# Substitutions in a minibinder against a DJ-1/PfpI domain protein

A glycine, with no side chain to cover it, lay among the leucine, isoleucine and alanine residues of a strand at the binding site. The target was a DJ-1/PfpI domain-containing protein from Bacillota.

Target sequence: MKQRIALLVYPEFSLQEVGNLMALFRWYYDSPTDIISTDLSPVRSEEGVLVVPDKTTSGFKVEDYDCLILPGISDIRLSLDNHKLIQFLSELKNHPDFLIGAICSGPIFYQWLAY

Starting binder, 89 residues: SRFLKRFAKTLHDLVVDEDPDRPPEDIPPIDFYLPGEPDEPVSFLYTYDPDDDDGKPKRTLSITVGGETFEFSRDNTSGFDKVLDLLEN

Modelled complex:
Amino acid sequence: MKQRIALLVYPEFSLQEVGNLMALFRWYYDSPTDIISTDLSPVRSEEGVLVVPDKTTSGFKVEDYDCLILPGISDIRLSLDNHKLIQFLSELKNHPDFLIGAICSGPIFYQWLAY
Amino acid sequence: SRFLKRFAKTLHDLVVDEDPDRPPEDIPPIDFYLPGEPDEPVSFLYTYDPDDDDGKPKRTLSITVGGETFEFSRDNTSGFDKVLDLLEN
Repeated sequence: MKQRIALLVYPEFSLQEVGNLMALFRWYYDSPTDIISTDLSPVRSEEGVLVVPDKTTSGFKVEDYDCLILPGISDIRLSLDNHKLIQFLSELKNHPDFLIGAICSGPIFYQWLAY
Repeated sequence: SRFLKRFAKTLHDLVVDEDPDRPPEDIPPIDFYLPGEPDEPVSFLYTYDPDDDDGKPKRTLSITVGGETFEFSRDNTSGFDKVLDLLEN
């Protein structure tokens, strides 16, 4: 059975932290990773790098993934007005058994937007 | 969780089967939780010290689960079975 890892990206996320974690998954897990965002437009990391999503939050199904990774973020302000992102994170509470992995400031980001 | 056990085992193996020629790993601190139990995270902290005792690099893994913190290194490998038991759910 193939399981995937979902990586949620948003403006000013930490690409450096994500890259190191994804390297671990690639080298040791053989688990494919999908980059998820609220739309397919490129997302600019805190380091200034544009990342192209594979899939949107609208197409996301918890049963397709082992976990959802929330990167650290240096500036949450652009995400505070992103209603699709807020709705997505809030709806994860309807899946109480779905594993969320939060890097660094990611727990604060999830708490601010989902609750 | 099968994922958490696999993740823990991967990091534990990196620490206990240390290869001095392996490039240093900069794995970020990461907390895992369930939306239904946000107050019960499983925390992983992986560190690399390039110049520990004897001038040799040393990797350390701290896992916090069930309110208890377990620390592992090449010199401290005991207790990992308990971590796996706690991650069974």

The binder's first strand paired with the target strand around that glycine, G101, while its first helix lay against target L24, F25, Y28 and Y29. Every structure and effect described here came from computational prediction, and none was measured. Each design was made from the incumbent, the best binder so far, and compared with it.

## Design 1

The substitutions were L to A at position 11 and F to Q at position 32. Binder L11 had touched target L24, and F32 had covered target L99 and G101. The pair made predicted binding far weaker and was dropped. No reliable pose emerged. Lost hydrophobic packing was the likely cause, though neither substitution was tested alone.

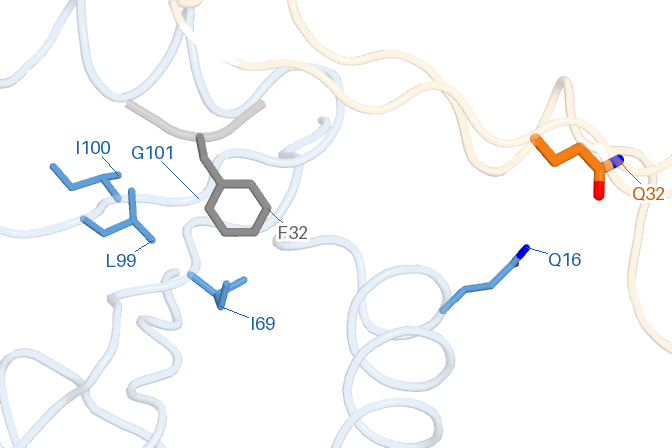
F to Q at position 32, overlaid on the earlier pose, with the old side chain gray, the new one orange, and target residues including L99 and G101 blue. Only one of the repeated predictions is pictured each time, with dashes for its possible hydrogen bonds; only those that persist from model to model count as bonds in the text.

## Design 2

E to G at position 25 altered a loop residue with no steady target contact. The modelled hold on the target tightened, and this design became the incumbent. G25 only grazed target N20, but binder P24 and I27 gained packing against N20, and P24 also reached target L24. Some contacts with target L21 and Y29 lapsed. Glycine's flexibility may have let the loop settle closer.

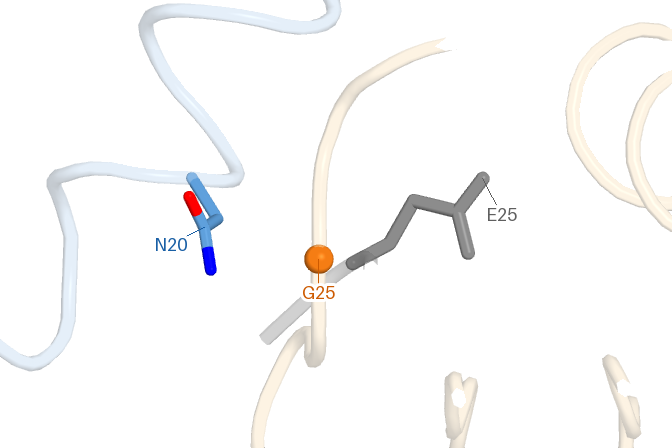
E to G at position 25, beside target N20.

## Design 3

This design combined L to M at position 4, P to Y at position 28 and Y to V at position 33. On the target, the leucine had touched L99, the proline E17 and I103, and the tyrosine I100 and Y110. The predicted change in binding was negligible, and the incumbent stayed. M4 kept target L99, the new tyrosine kept only target E17, and V33 retained just the backbone hydrogen bond to target I100. The lost packing appeared dispensable in this combination.

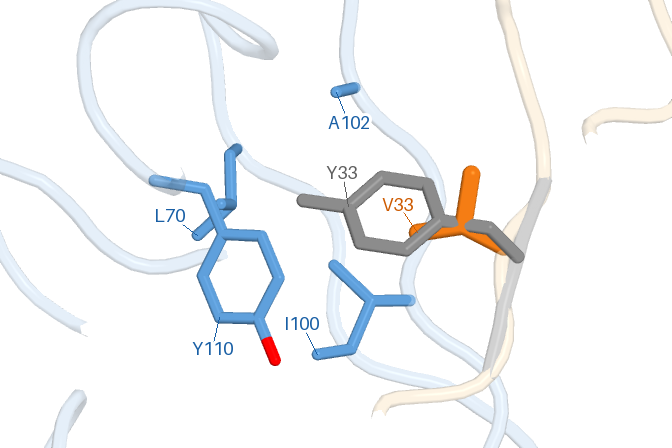
Y to V at position 33, near target I100, A102 and Y110.

## Design 4

T to I at position 10 came with D to P at position 26. T10 had rested on target L24, Y28 and Y29, while the D26 backbone had hydrogen-bonded to target N20. Computed affinity came out about even, and neither was kept. Those contacts all persisted, and binder P24 added target Y28. Position 26 probably tolerated proline because its bond did not use the side chain.

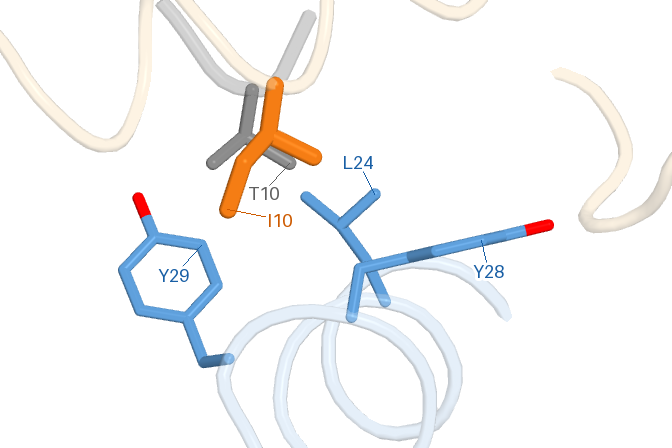
T to I at position 10, with target L24, Y28 and Y29.

## Design 5

Next came R to L at position 22 and Y to M at position 33. R22 had brushed target Y28, and Y33 had lain against target I100 and Y110. Binding was expected to hold level, so the incumbent remained. L22 was as peripheral as the arginine, while M33 kept the backbone bond to target I100 and touched target P107 and Y110. Strand pairing here evidently did not require a ring.

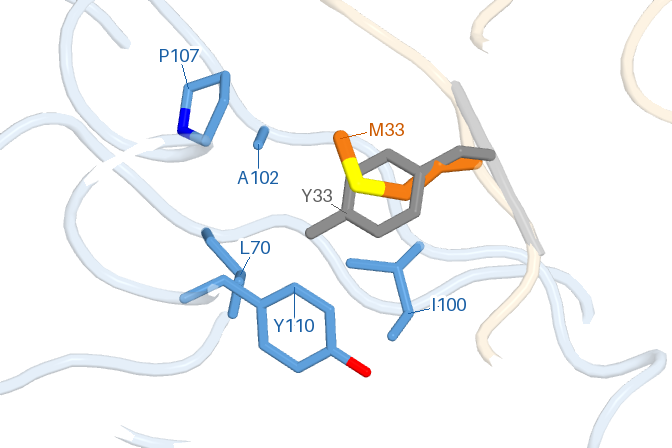
Y to M at position 33, near target I100, P107 and Y110.

## Design 6

R to K at position 6 was paired with D to S at position 26. R6 had leaned on target Y29, and D26 had made the backbone bond to target N20. The prediction pointed to stronger binding, and both were carried forward. K6 and S26 repeated the old contacts, while binder T10 lost target Y29 and binder P24 lost target N20. The contacts did not explain the gain.

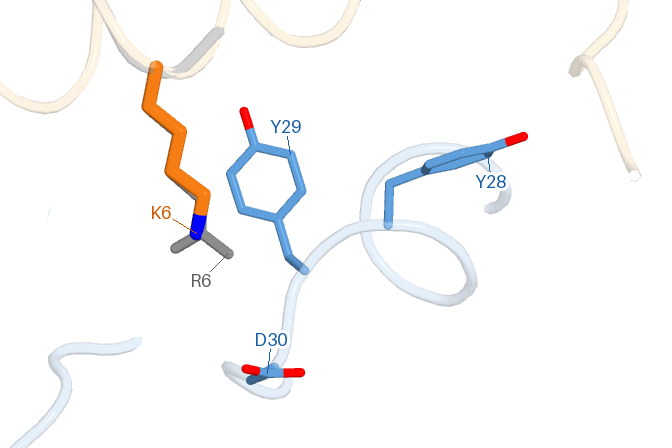
R to K at position 6, with target Y28, Y29 and D30.

## Design 7

G to E at position 25 restored the starting residue where the glycine backbone had by now formed a hydrogen bond to target N20. This made predicted binding weaker, so glycine stayed. E25 lost the bond and only skimmed N20, and new contacts elsewhere with target Y28 and Y29 did not compensate. As in design 2, glycine seemed to suit the loop's close approach.

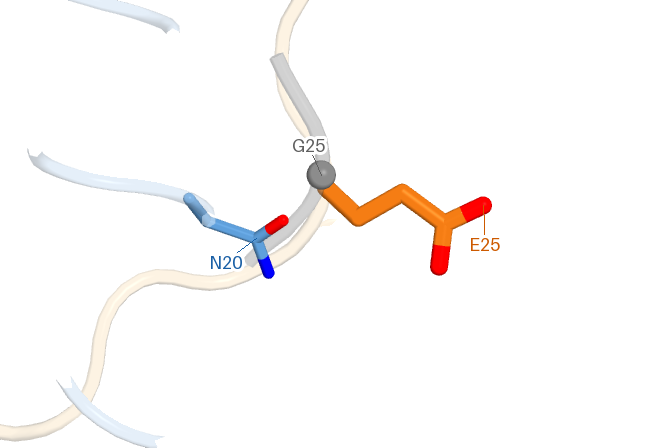
G to E at position 25, next to target N20.

## Design 8

The substitutions were L to D at position 14 and L to D at position 34. L14 had touched target Y28, and L34 target D97 and L99. The binder's modelled grip loosened, and both were discarded. D14 had no steady partner, D34 scarcely reached target P96 and F98, and the binder loop lost contacts with target N20 and L24. Aspartate probably suited these hydrophobic contacts poorly, and target D97 may have repelled D34.

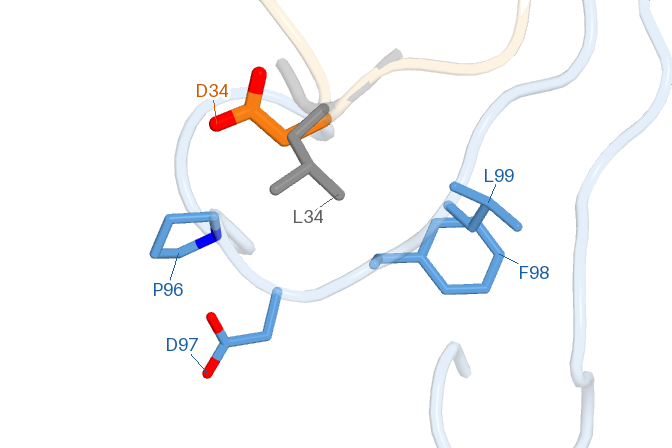
L to D at position 34, with target P96, D97, F98 and L99.

## Design 9

F to W at position 7 accompanied L to W at position 14, both in the first helix. F7 had sat among target L21, L24 and F25, and L14 against target Y28. The computed result was a large decrease in binding, leaving the incumbent in place. Both tryptophans kept those partners and W7 added target Y29, while binder F32 lost target C67. The larger rings may have strained the helix's fit, but the contacts hardly explained so large a drop.

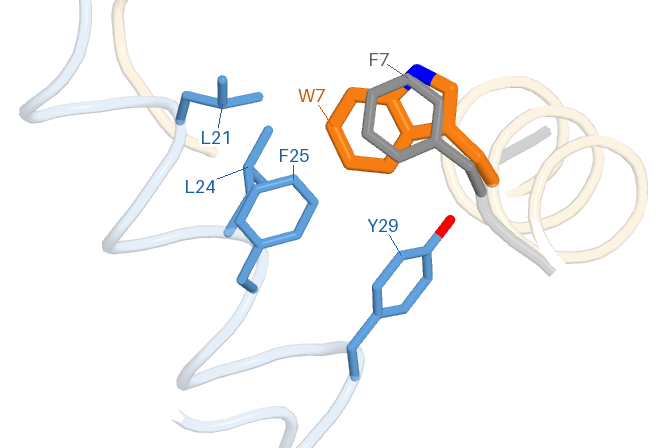
F to W at position 7, among target L21, L24, F25 and Y29.

## Design 10

This design carried P to I at position 24, I to F at position 27 and P to A at position 35. The old residues had touched, respectively, target L24; target N20, L21 and L24; and target L92, P96, I100 and Y115. Predicted affinity finished roughly level with the incumbent's, and none was adopted. Binder I24 spread across target N20, A23, L24, W27 and Y28, while binder F27 lost target L24. A35 added backbone hydrogen bonds to target P96, F98 and Y110. Gains and losses may have cancelled.

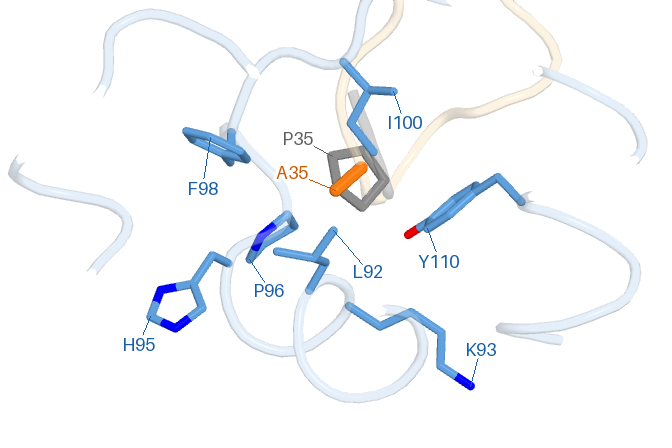
P to A at position 35, near target L92, P96, F98, I100 and Y110.

## Design 11

I to F at position 30 enlarged a strand residue that had covered target G101 and I103. The model expected binding to fall, and isoleucine was retained. F30 kept both partners and also reached target L21, I69 and A102, but binder R22 lost its contacts with target W27 and Y28. The ring may have displaced the neighbouring loop, whereas the smaller, β-branched isoleucine suited a strand.

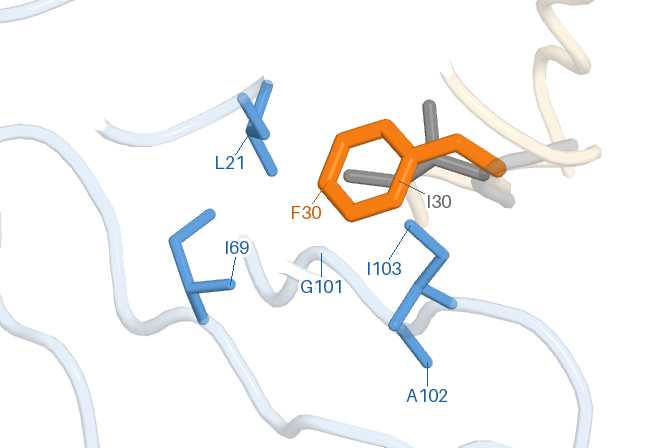
I to F at position 30, with target L21, I69, G101, A102 and I103.

## Design 12

L to M at position 34 replaced the leucine lying against target D97 and L99. There was reason to expect neither stronger nor weaker binding, and leucine stayed. M34 had the same partners, and binder G36 gained a backbone bond to target P96. A similarly sized hydrophobic side chain apparently served equally well.

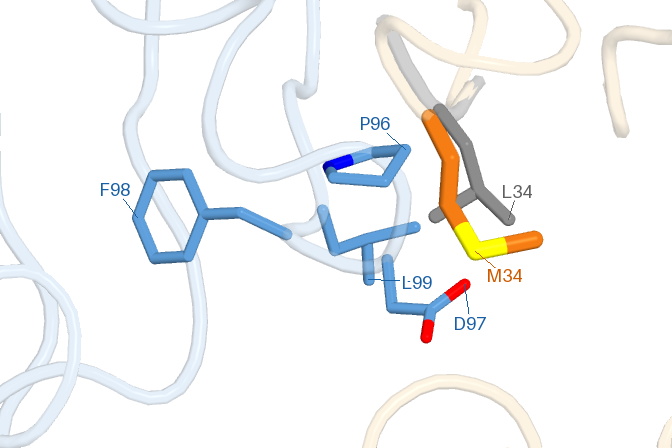
L to M at position 34, beside target D97 and L99.

## Design 13

L to I at position 14, P to L at position 29 and Y to F at position 33 came together. L14 had touched target Y28, and binder P29 had shared a backbone bond with target C104. Y33 had bonded to target I100 and contacted target I100, A102 and Y110. The three made predicted binding stronger, giving a new incumbent. Each kept its predecessor's contacts. Elsewhere, binder D31 reached target P107, and binder P35 and P38 engaged target Y110. A better seating of the strand and following loop was plausible, but no single substitution could be credited.

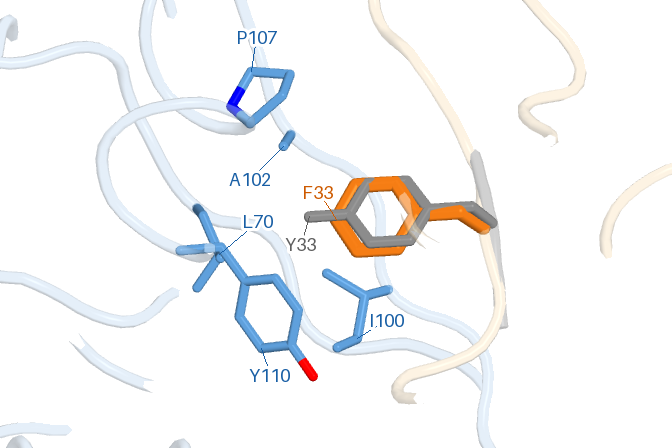
Y to F at position 33, with target I100, A102, P107 and Y110.

## Design 14

F to Y at position 3 was joined by D to F at position 31. F3 had nestled among target I5, F25, D66, C67 and L99, while D31 had paired with the backbone of target A102 and touched target P107. The predicted hold slackened, and neither was kept. Y3 lost target F25, whereas F31 reproduced the aspartate's contacts. A hydroxyl in a mostly hydrophobic pocket could have been the cost, though position 31 could not be ruled out.

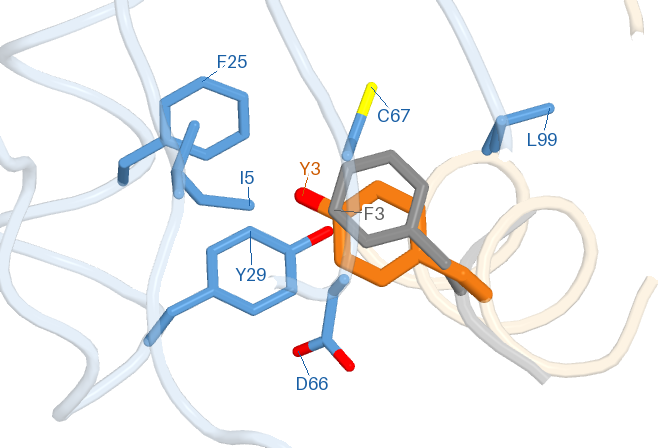
F to Y at position 3, among target I5, F25, D66, C67 and L99.

## Design 15

The substitutions were T to Y at position 10, P to M at position 24 and P to E at position 35. T10 had touched target Y28, and binder P24 had made only glancing contacts. P35 had fitted against target L92, K93, P96 and I100, with backbone bonds to target Y110 and Y115. Computed binding showed a steep decrease, and the incumbent stood. Y10 added a hydrogen bond to target Y28, and binder M24 met target L24. E35 made new hydrogen bonds but lost target I100 and Y115, while nearby binder residues lost packing against target A102, P107 and Y110. Putting a charge in place of the rigid proline may have unsettled this region, although its effect was not isolated.

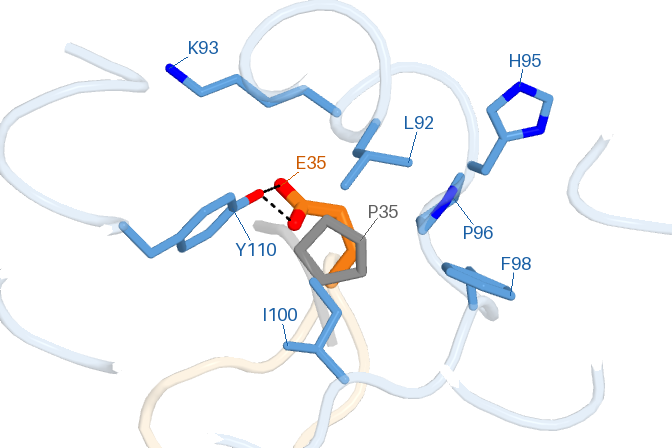
P to E at position 35, near target L92, K93, P96, I100 and Y110.

## Design 16

L to V at position 29 changed a residue whose backbone had bonded to that of target C104. Modelled affinity came out about even, so leucine remained. Valine kept the bond, which presumably depended little on the side chain.

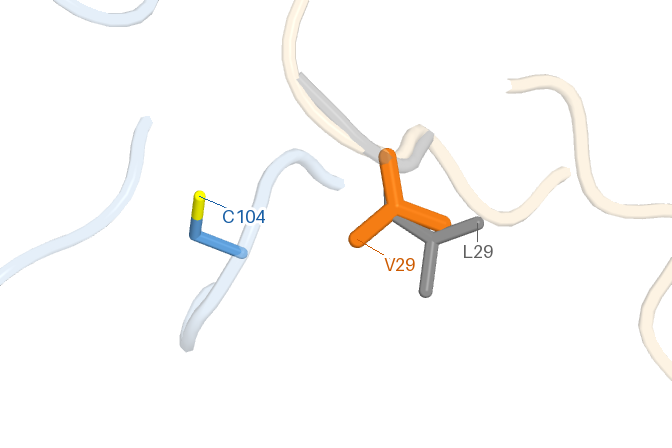
L to V at position 29, beside target C104.

## Design 17

P to D at position 28 replaced the proline resting on target E17 and I103. Binding was predicted to hold steady, and proline stayed. The aspartate lost that packing and brought a negative charge close to the acidic target E17. The contacts did not explain why this was tolerated.

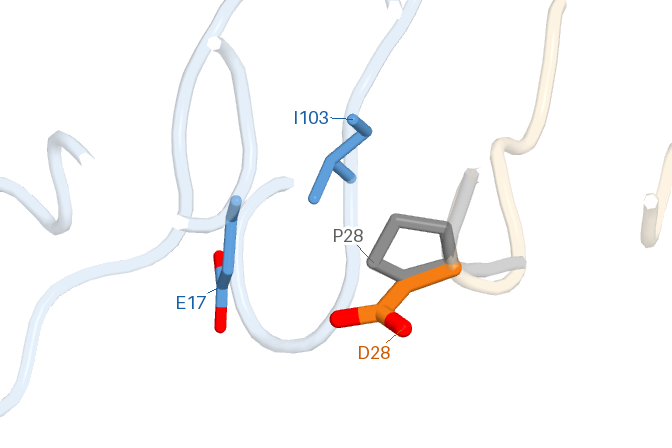
P to D at position 28, with target E17 and I103.

## What the predictions favored

Design 13 was the best overall, with predicted binding far stronger than that of the starting binder. It carried R to K at position 6, L to I at position 14, E to G at position 25, D to S at position 26, P to L at position 29 and Y to F at position 33.

Final sequence: SRFLKKFAKTLHDIVVDEDPDRPPGSIPLIDFFLPGEPDEPVSFLYTYDPDDDDGKPKRTLSITVGGETFEFSRDNTSGFDKVLDLLEN

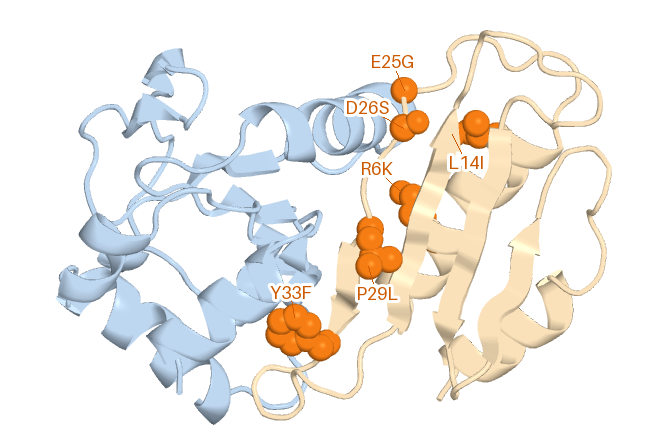
The final complex, with the target pale blue, the binder pale orange and side chains differing from the start as orange spheres.

The predictions favored backbone pairing flanked by closely fitted hydrophobic side chains. Binder positions 29, 31 and 33 bonded to target C104, A102 and I100, while I30 and F32 covered target G101. From the helix, F3 filled the pocket by target I5 and L99, F7 and L11 shared target L24, and I14 met target Y28. In the binder's loops, glycine was preferred to glutamate at position 25, leucine or methionine served at 34, and P35 rested by target L92 and I100. Binder positions 26, 28, 29 and 33 accepted varied side chains.

The clearest substitutions to avoid, each tested alone, were glutamate at 25 and phenylalanine at 30. Combined substitutions cast suspicion on alanine at 11 with glutamine at 32, aspartates at 14 and 34, tryptophans at 7 and 14, tyrosine at 3 with phenylalanine at 31, and glutamate at 35 with tyrosine at 10 and methionine at 24. Overall, the predictions favored keeping the core hydrophobic and near its existing size, even where larger residues touched more of the target.